Scientist: The target is a DUF507 family protein from Actinomycetota: MVDEIEEFVRRGKLWNKDDLNELIGRLEAEAEATDDPIPHQLSAPLRALLVRMRIGDVPNRLASDVEGIVYPRLWKVMEAARDGLPDAELRTRIEVFNRRLSRTFAQER

The starting nanobody, numbered sequentially along its chain, is: QVQLQESGGGLVQAGGSLRLSCAASGSIYDINSMGWYRQAPGKQREFVAISRFGWSDSAGSVKGRFTISRDNAKNTVYLQMNSLEPEDTAVYYCNVYANGRDYWGQGTQVTVSA

Predicted complex (target, then binder):
């Protein structure tokens, strides 16, 4: 989880569907292999975003807002995992990520 | 091809300051991130600071003391290091992700004496 997130953020290719899908796949594989729900809890909001990208449901005017949530919030989750913080802290940071991302798209309705 | 040139390291007393610079040159058509890592003798390389368009961050151990900044016109990233401690002694490496590739500097030594 740590190395995959760090590389994804450094590469900065959120809108490349293949890059995002690869990150999601690695997180889901880790959750399965370790029987740990946390990587899956992170992959769920990313998969929802990928679905929106595939069906053309990300307005151009939101692109900067979405990047401004995804990169810093993924980095914060990676830091918590790298530093060995409690699972509750990881879950809290993932929930903040999910809430901010959902709120951004809710304003479009 | 991208080349990185680091500068600004050296010997400083505890409580002192240094400013590191890393200039990227060559055939550059995009820069996705610029950052700093460090490695002390016998330890693994560790993250220090990252800058992307629109945000930056630093490691908890240096937060409030080290500040990353960029001059996009010069393709240059800086690390302002204040309130230096002996534990900051390390080789500091510039990292640039540009043109679809990672580039690493050769490293610059920072030594903080008690």
């Amino acid at each position: 989880m740590v190395d995959e997130i760090e590389e994804f953020v450094r590469r900065g290719k959120l809108w490349n569907k293949d890059d995002l899908n690869e990150l999601i796949g690695r997180l889901e594989a880790e959750a399965e292999a370790t029987d740990d729900p946390i990587p899956h809890q992170l992959s769920a909001p990313l998969r929802a975003l990928l679905v929106r990208m595939r069906i053309g449901d990300v307005p151009n005017r939101l692109a900067s807002d979405v990047e401004g949530i995804v990169y810093p919030r993924l980095w914060k989750v990676m830091e918590a995992a790298r530093d060995g913080l409690p699972d509750a802290e990881l879950r809290t940071r993932i929930e903040v990520f999910n809430r901010r991302l959902s709120r951004t798209f809710a304003q479009e309705r | 091809q991208v080349q990185l040139q680091e500068s600004g390291g050296g010997l400083v007393q505890a409580g002192g300051s240094l400013r590191l610079s890393c200039a990227a040159s060559g055939s550059i058509y995009d820069i996705n991130s610029m950052g700093w890592y460090r490695q002390a003798p016998g330890k693994q390389r560790e993250f220090v600071a990252i800058s992307r368009f629109g945000w930056s961050d630093s490691a908890g151990s240096v937060k409030g003391r080290f500040t990353i900044s960029r001059d996009n016109a010069k393709n240059t990233v800086y690390l302002q290091m204040n309130s230096l401690e002996p534990e900051d002694t390390a080789v500091y490496y510039c990292n640039v992700y540009a043109n679809g590739r990672d580039y690493w500097g050769q490293g610059t030594q920072v030594t903080v004496s008690a």

Colleague: Every structure and binding outcome here is predicted, and none is measured.

Scientist: The first step is D57->E in the binder's CDR2. D57 rests against target W75, near the similarly charged E79. Does the change undermine predicted binding?

Colleague: No, it keeps pace, and the starting design stays. E57 also touches W75 and remains near E79, so lengthening the acid probably leaves any repulsion unresolved.

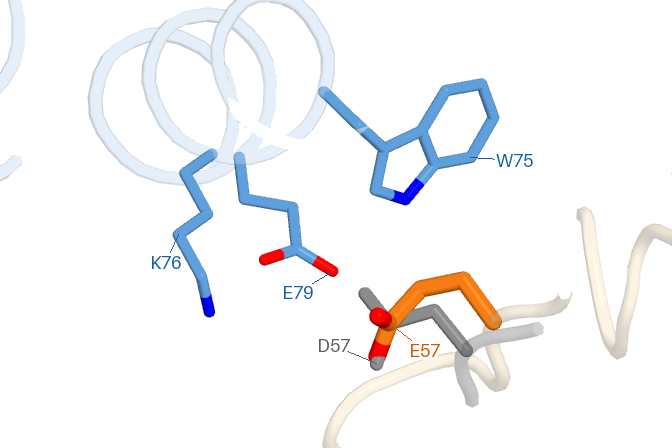
D57->E beside target W75, K76 and E79, with old side chains gray, new ones orange and target residues blue. In every panel, a dashed line is a polar contact in that particular model; the description keeps to bonds found in a majority of the models.

Scientist: Next is S33->Y + R52->F + D102->W. S33 in CDR1 hydrogen-bonds to target R10's backbone, R52 in CDR2 touches V9 and Y71, and D102 in CDR3 forms a salt bridge with R10. True or false: predicted binding strengthens.

Colleague: False; it gets far weaker, with no reliable placement. The rings may crowd the site, but no single change can be blamed.

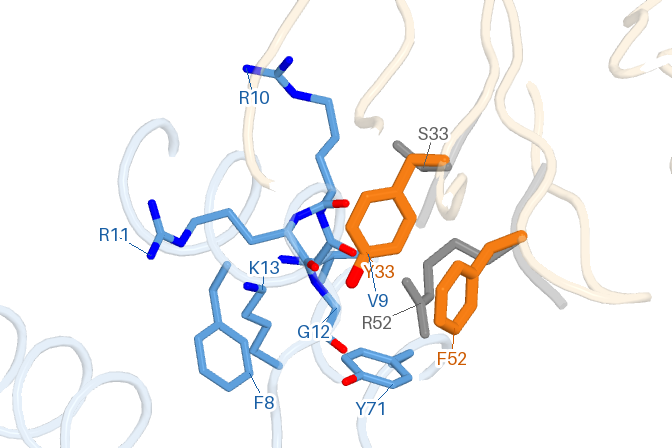
R52->F and S33->Y overlaid on the earlier pose, near target V9, R10 and Y71.

Scientist: Rate R52->N + D57->A + D102->E, where the old residues meet target V9 and Y71, W75, and R10 respectively. Helps, hurts or neutral?

Colleague: It hurts predicted binding, and the docking is uncertain. Shortening 52 and 57 may sacrifice hydrophobic contact, though their effects can't be separated from that of E102.

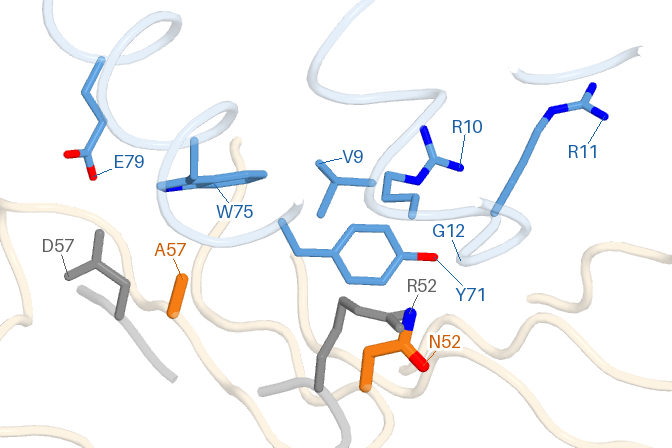
R52->N and D57->A near target V9, Y71 and W75.

Scientist: Does S33->D alone undermine the fit? The serine sits against target R10 and bonds to its backbone.

Colleague: Yes, predicted binding falls sharply, with no dependable pose. An acid beside arginine sounds attractive, but this spot may need a small, neutral hydrogen-bonding group.

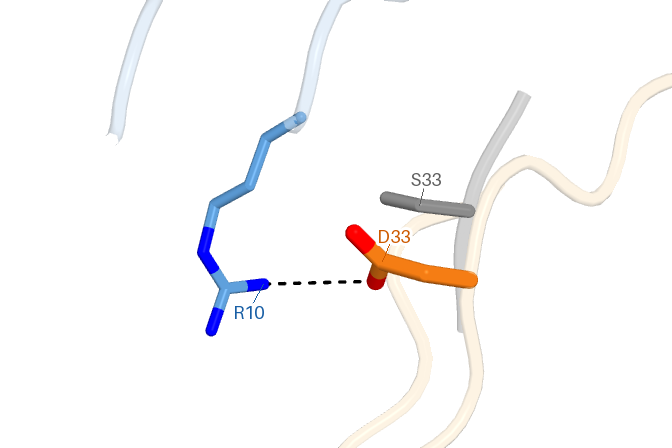
S33->D beside target R10.

Scientist: Take N32->Y + I50->T + D57->T. N32 in CDR1 touches target R11 and bonds to its backbone, while I50 and D57 in CDR2 touch W75. True or false: modelled binding improves.

Colleague: False; it is much weaker, and the placement is unresolved. Losing the amide at 32 or shrinking the surface against W75 could each contribute.

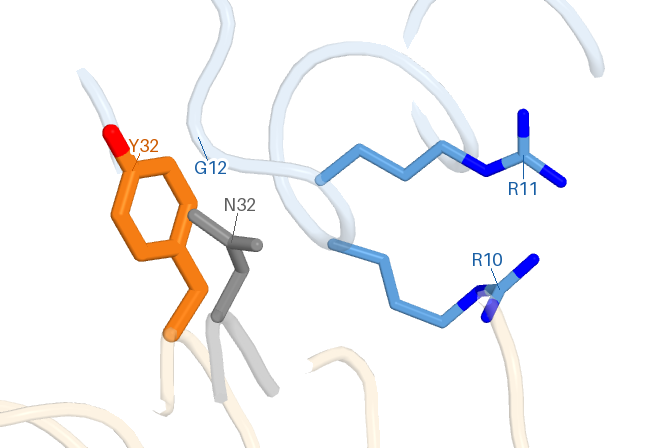
N32->Y near target R10, R11 and G12.

Scientist: How would you rate D30->N + S33->Q + R101->K? D30 in CDR1 and R101 in CDR3 have no lasting target contact, while S33 holds target R10.

Colleague: It hurts, in the prediction, and no clear pose emerges. Glutamine may be too long for serine's spot, though the other changes could matter.

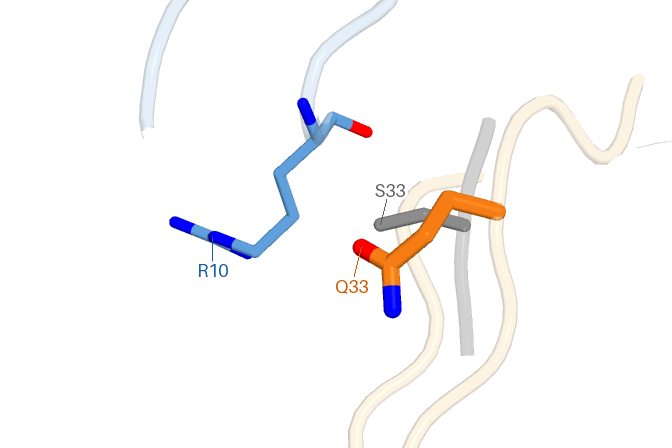
S33->Q beside target R10.

Scientist: D102 pairs with target R10. Does D102->R undermine the best design so far?

Colleague: Yes, predicted binding is far poorer, with no trustworthy pose. Reversing the charge likely turns attraction to R10 into repulsion.

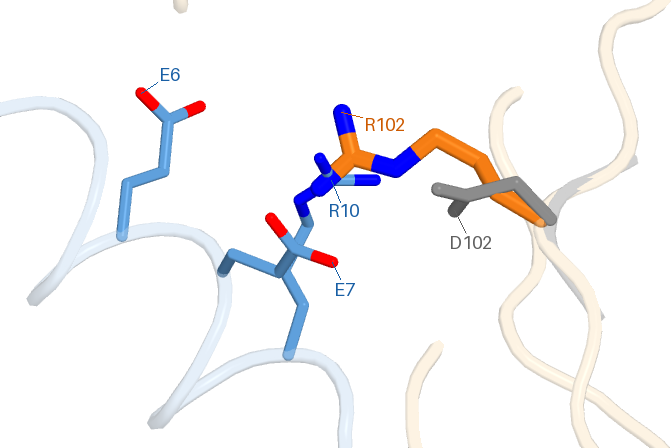
D102->R overlaid on the earlier pose, near target E6, E7 and R10.

Scientist: True or false: D102->K, replacing that same partner of target R10, strengthens predicted binding.

Colleague: False; it weakens, and the docking is again uncertain. Both positive replacements lose ground, suggesting that nearby target E7 can't make up for the missing salt bridge.

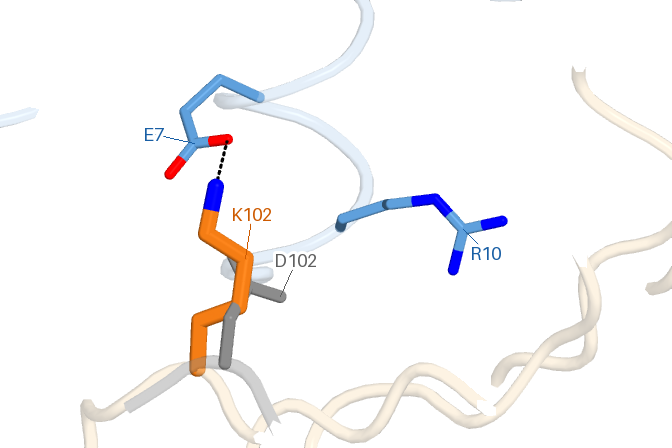
D102->K near target E7 and R10.

Scientist: I50 lies against target W75. Is I50->Q helpful, harmful or neutral?

Colleague: Very harmful to predicted binding, leaving no settled pose. A polar amide is probably a poor substitute for a branched hydrocarbon against the tryptophan ring.

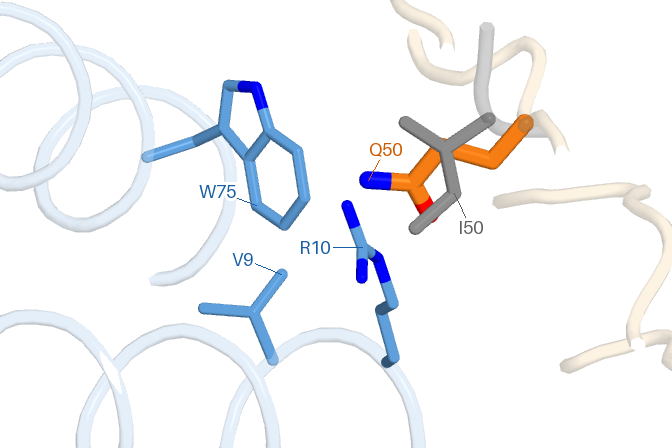
I50->Q near target V9, R10 and W75.

Scientist: Does R52->M undermine what the binder does well? The arginine lies along target V9 and Y71.

Colleague: No, it builds on it: predicted binding improves, making this the best design so far. M52 keeps those contacts, probably supplying a flexible hydrophobic chain without a positive charge near the target's arginines. Binder N32 moves its backbone bonding from R11 to V9 and R10, D57 gains a hydrogen bond to W75, and Y97 loses touch with R10.

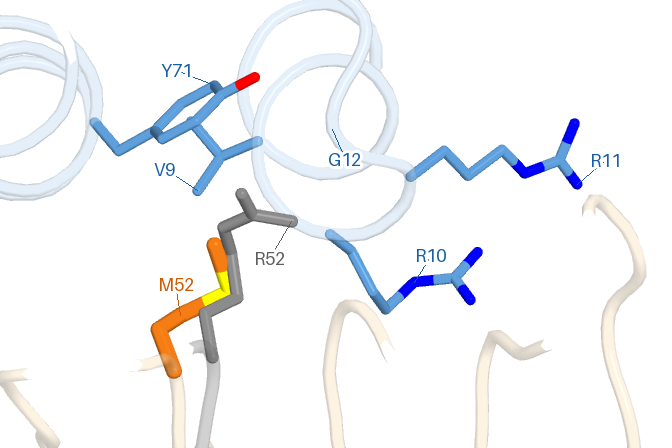
R52->M near target V9, R10 and Y71.

Scientist: Now G54->Q + W55->F + D57->E, all in CDR2. G54 has no regular contact, W55 covers target V9, Y71, P72 and W75, and D57 bonds to W75 near E79. True or false: predicted binding strengthens.

Colleague: True, it improves, and all three carry forward. Q54 hydrogen-bonds to target E67 and lies against E67, G68, Y71 and P72. F55 covers the same residues as tryptophan. E57 still touches W75 near E79, losing the hydrogen bond but forming a salt bridge with K76. Glutamine's added reach is a plausible cause, though this step doesn't isolate it.

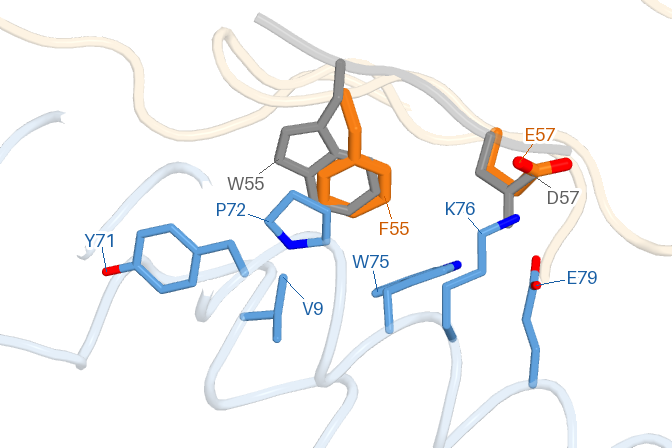
W55->F and D57->E near target V9, Y71, P72, W75 and K76.

Scientist: Rate M52->L. The methionine touches target V9 and Y71.

Colleague: It hurts predicted binding badly. L52 keeps Y71 but trades V9 for G12, and binder Q54 loses G68, Y71 and P72. A new salt bridge from binder D30 to target K13 doesn't compensate. Leucine's branching may shift the loop, so hydrophobicity alone seems insufficient.

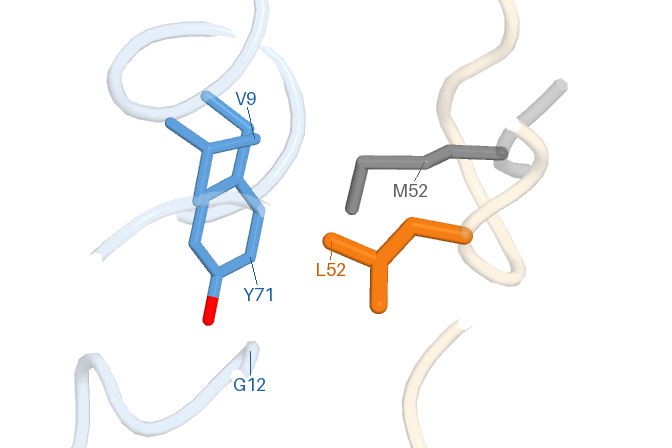
M52->L near target V9, G12 and Y71.

Scientist: Consider M52->L + F55->W + Y97->D. M52 meets target V9 and Y71, F55 touches those plus P72 and W75, and Y97 in CDR3 leans on R11. Does this undermine the best design so far?

Colleague: Yes, predicted binding drops steeply, with no credible placement. L52 is already costly alone, so this says little about the other changes.

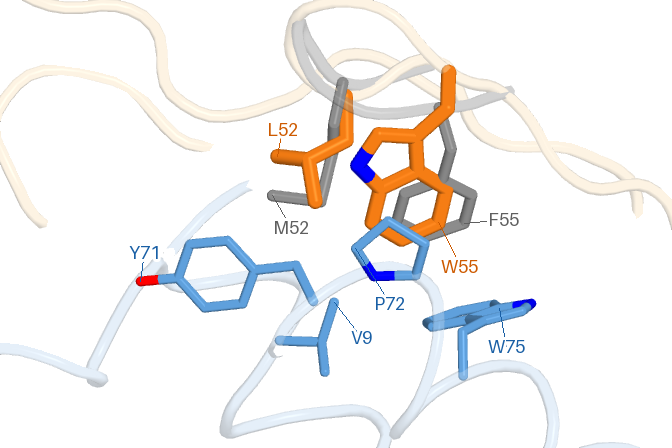
F55->W and M52->L overlaid on the earlier pose, near target V9, Y71, P72 and W75.

Scientist: True or false: Y97->I, replacing the ring against target R11, improves expected binding.

Colleague: False; it becomes far weaker. I97 touches both R10 and R11, while binder Q54 loses P72. The contacts don't explain so large a drop, but tyrosine's flat, polar-tipped ring may suit arginine better.

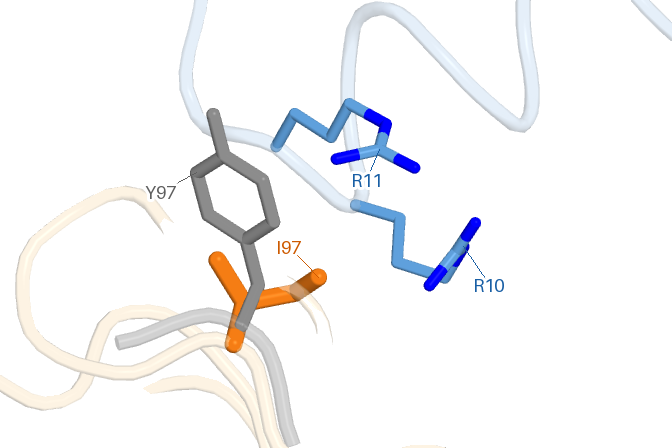
Y97->I beside target R10 and R11.

Scientist: F53 in CDR2 makes no steady contact with the target. Does F53->E help, hurt or do nothing?

Colleague: It helps predicted binding and joins the best design so far. E53 makes no steady contact either, so contacts don't account for the gain. A charged residue might simply suit an exposed loop position.

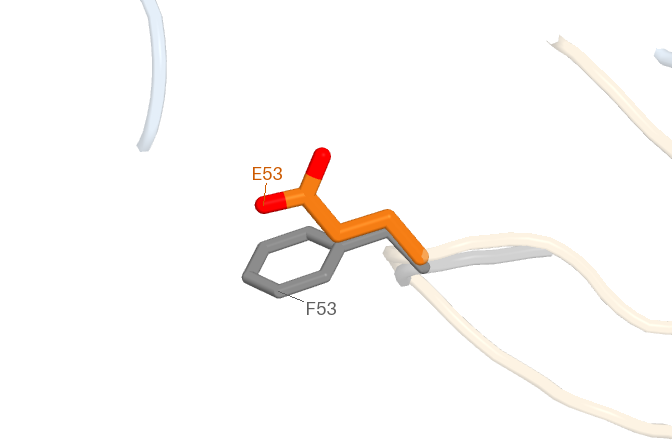
F53->E, with no target residue close enough to draw.

Scientist: Does N32->K + S33->H + Y97->F undermine the interface? N32 bonds to the backbone of target V9 and R10, S33 to that of R10, and Y97 touches R11.

Colleague: Yes, modelled binding is much worse, and the pose is undetermined. Larger CDR1 side chains may disrupt the backbone bonds, and lysine brings positive charge toward arginines. The effect of removing tyrosine's hydroxyl can't be singled out.

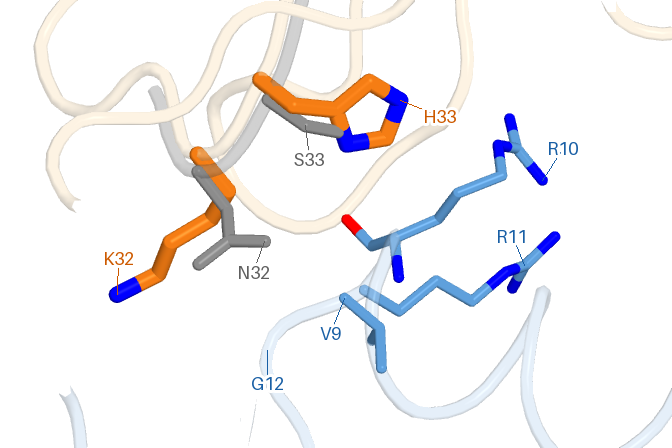
N32->K and S33->H near target V9, R10, R11 and G12.

Scientist: Q54 bonds to target E67 and also touches G68, Y71 and P72. True or false: Q54->S strengthens predicted binding.

Colleague: False; it weakens. S54 only grazes those residues, and binder K63 loses a salt bridge with target E79. Serine seems too short, which supports a real contribution from glutamine.

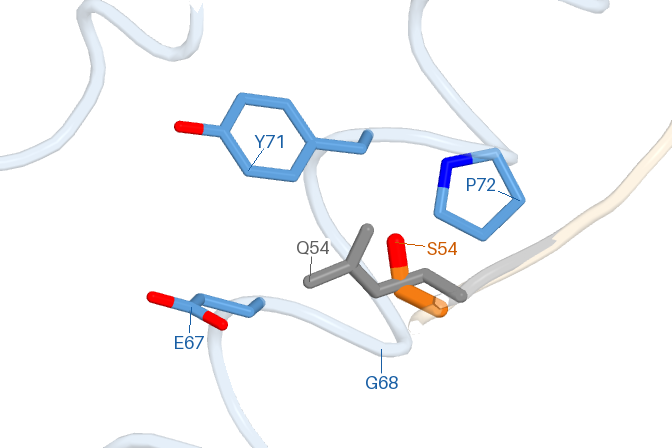
Q54->S near target E67, G68, Y71 and P72.

Scientist: Rate Y97->L, at the position resting on target R11.

Colleague: It hurts predicted binding greatly, and no convincing pose remains. As with isoleucine, an aliphatic chain apparently can't stand in for tyrosine.

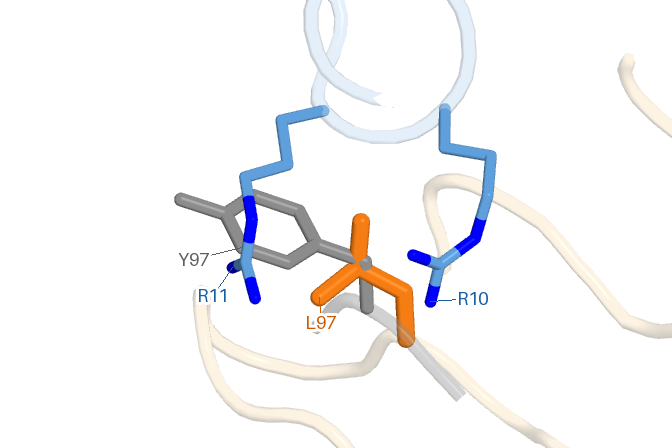
Y97->L beside target R10 and R11.

Scientist: Which design comes out best overall?

Colleague: The one carrying R52->M + F53->E + G54->Q + W55->F + D57->E. Its predicted binding is far better than the start's, with a confidently modelled interface: QVQLQESGGGLVQAGGSLRLSCAASGSIYDINSMGWYRQAPGKQREFVAISMEQFSESAGSVKGRFTISRDNAKNTVYLQMNSLEPEDTAVYYCNVYANGRDYWGQGTQVTVSA

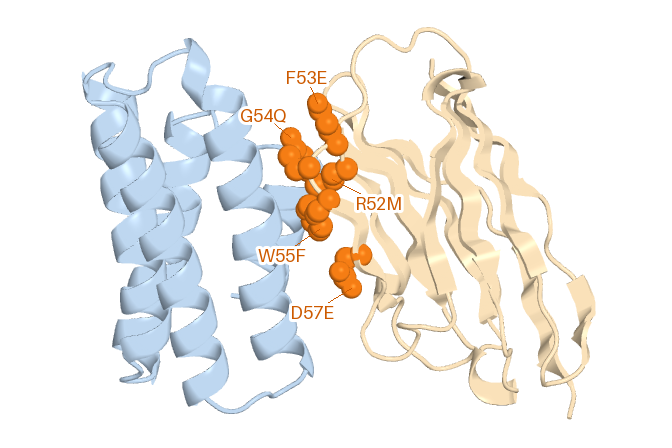
The final complex, with the target pale blue, the binder pale orange and changed side chains as orange spheres.

Scientist: So what does this target want from a binder?

Colleague: Around target V9, R10 and R11, the predictions favor small, neutral backbone partners at binder positions 32 and 33, tyrosine at 97, and aspartate at 102, which ends up pairing with both arginines. Binder N95 also hydrogen-bonds to R10, and framework Y37 to E6, though neither is varied.

Across target V9, Y71, P72 and W75, they favor a hydrophobic face: the binder's F47 and I50, flexible methionine at 52, and an aromatic ring at 55. At the edge, they favor glutamine at 54, long enough to reach target E67, and glutamate at 53, for unclear reasons. Binder E57 lies against W75, while K63 pairs with E79.

They disfavor positive charge at 102, acid at 33, a polar residue at 50, leucine at 52, serine at 54 and aliphatic chains at 97. Bulk at 32 or 33 also looks risky, though that evidence comes only from combined changes.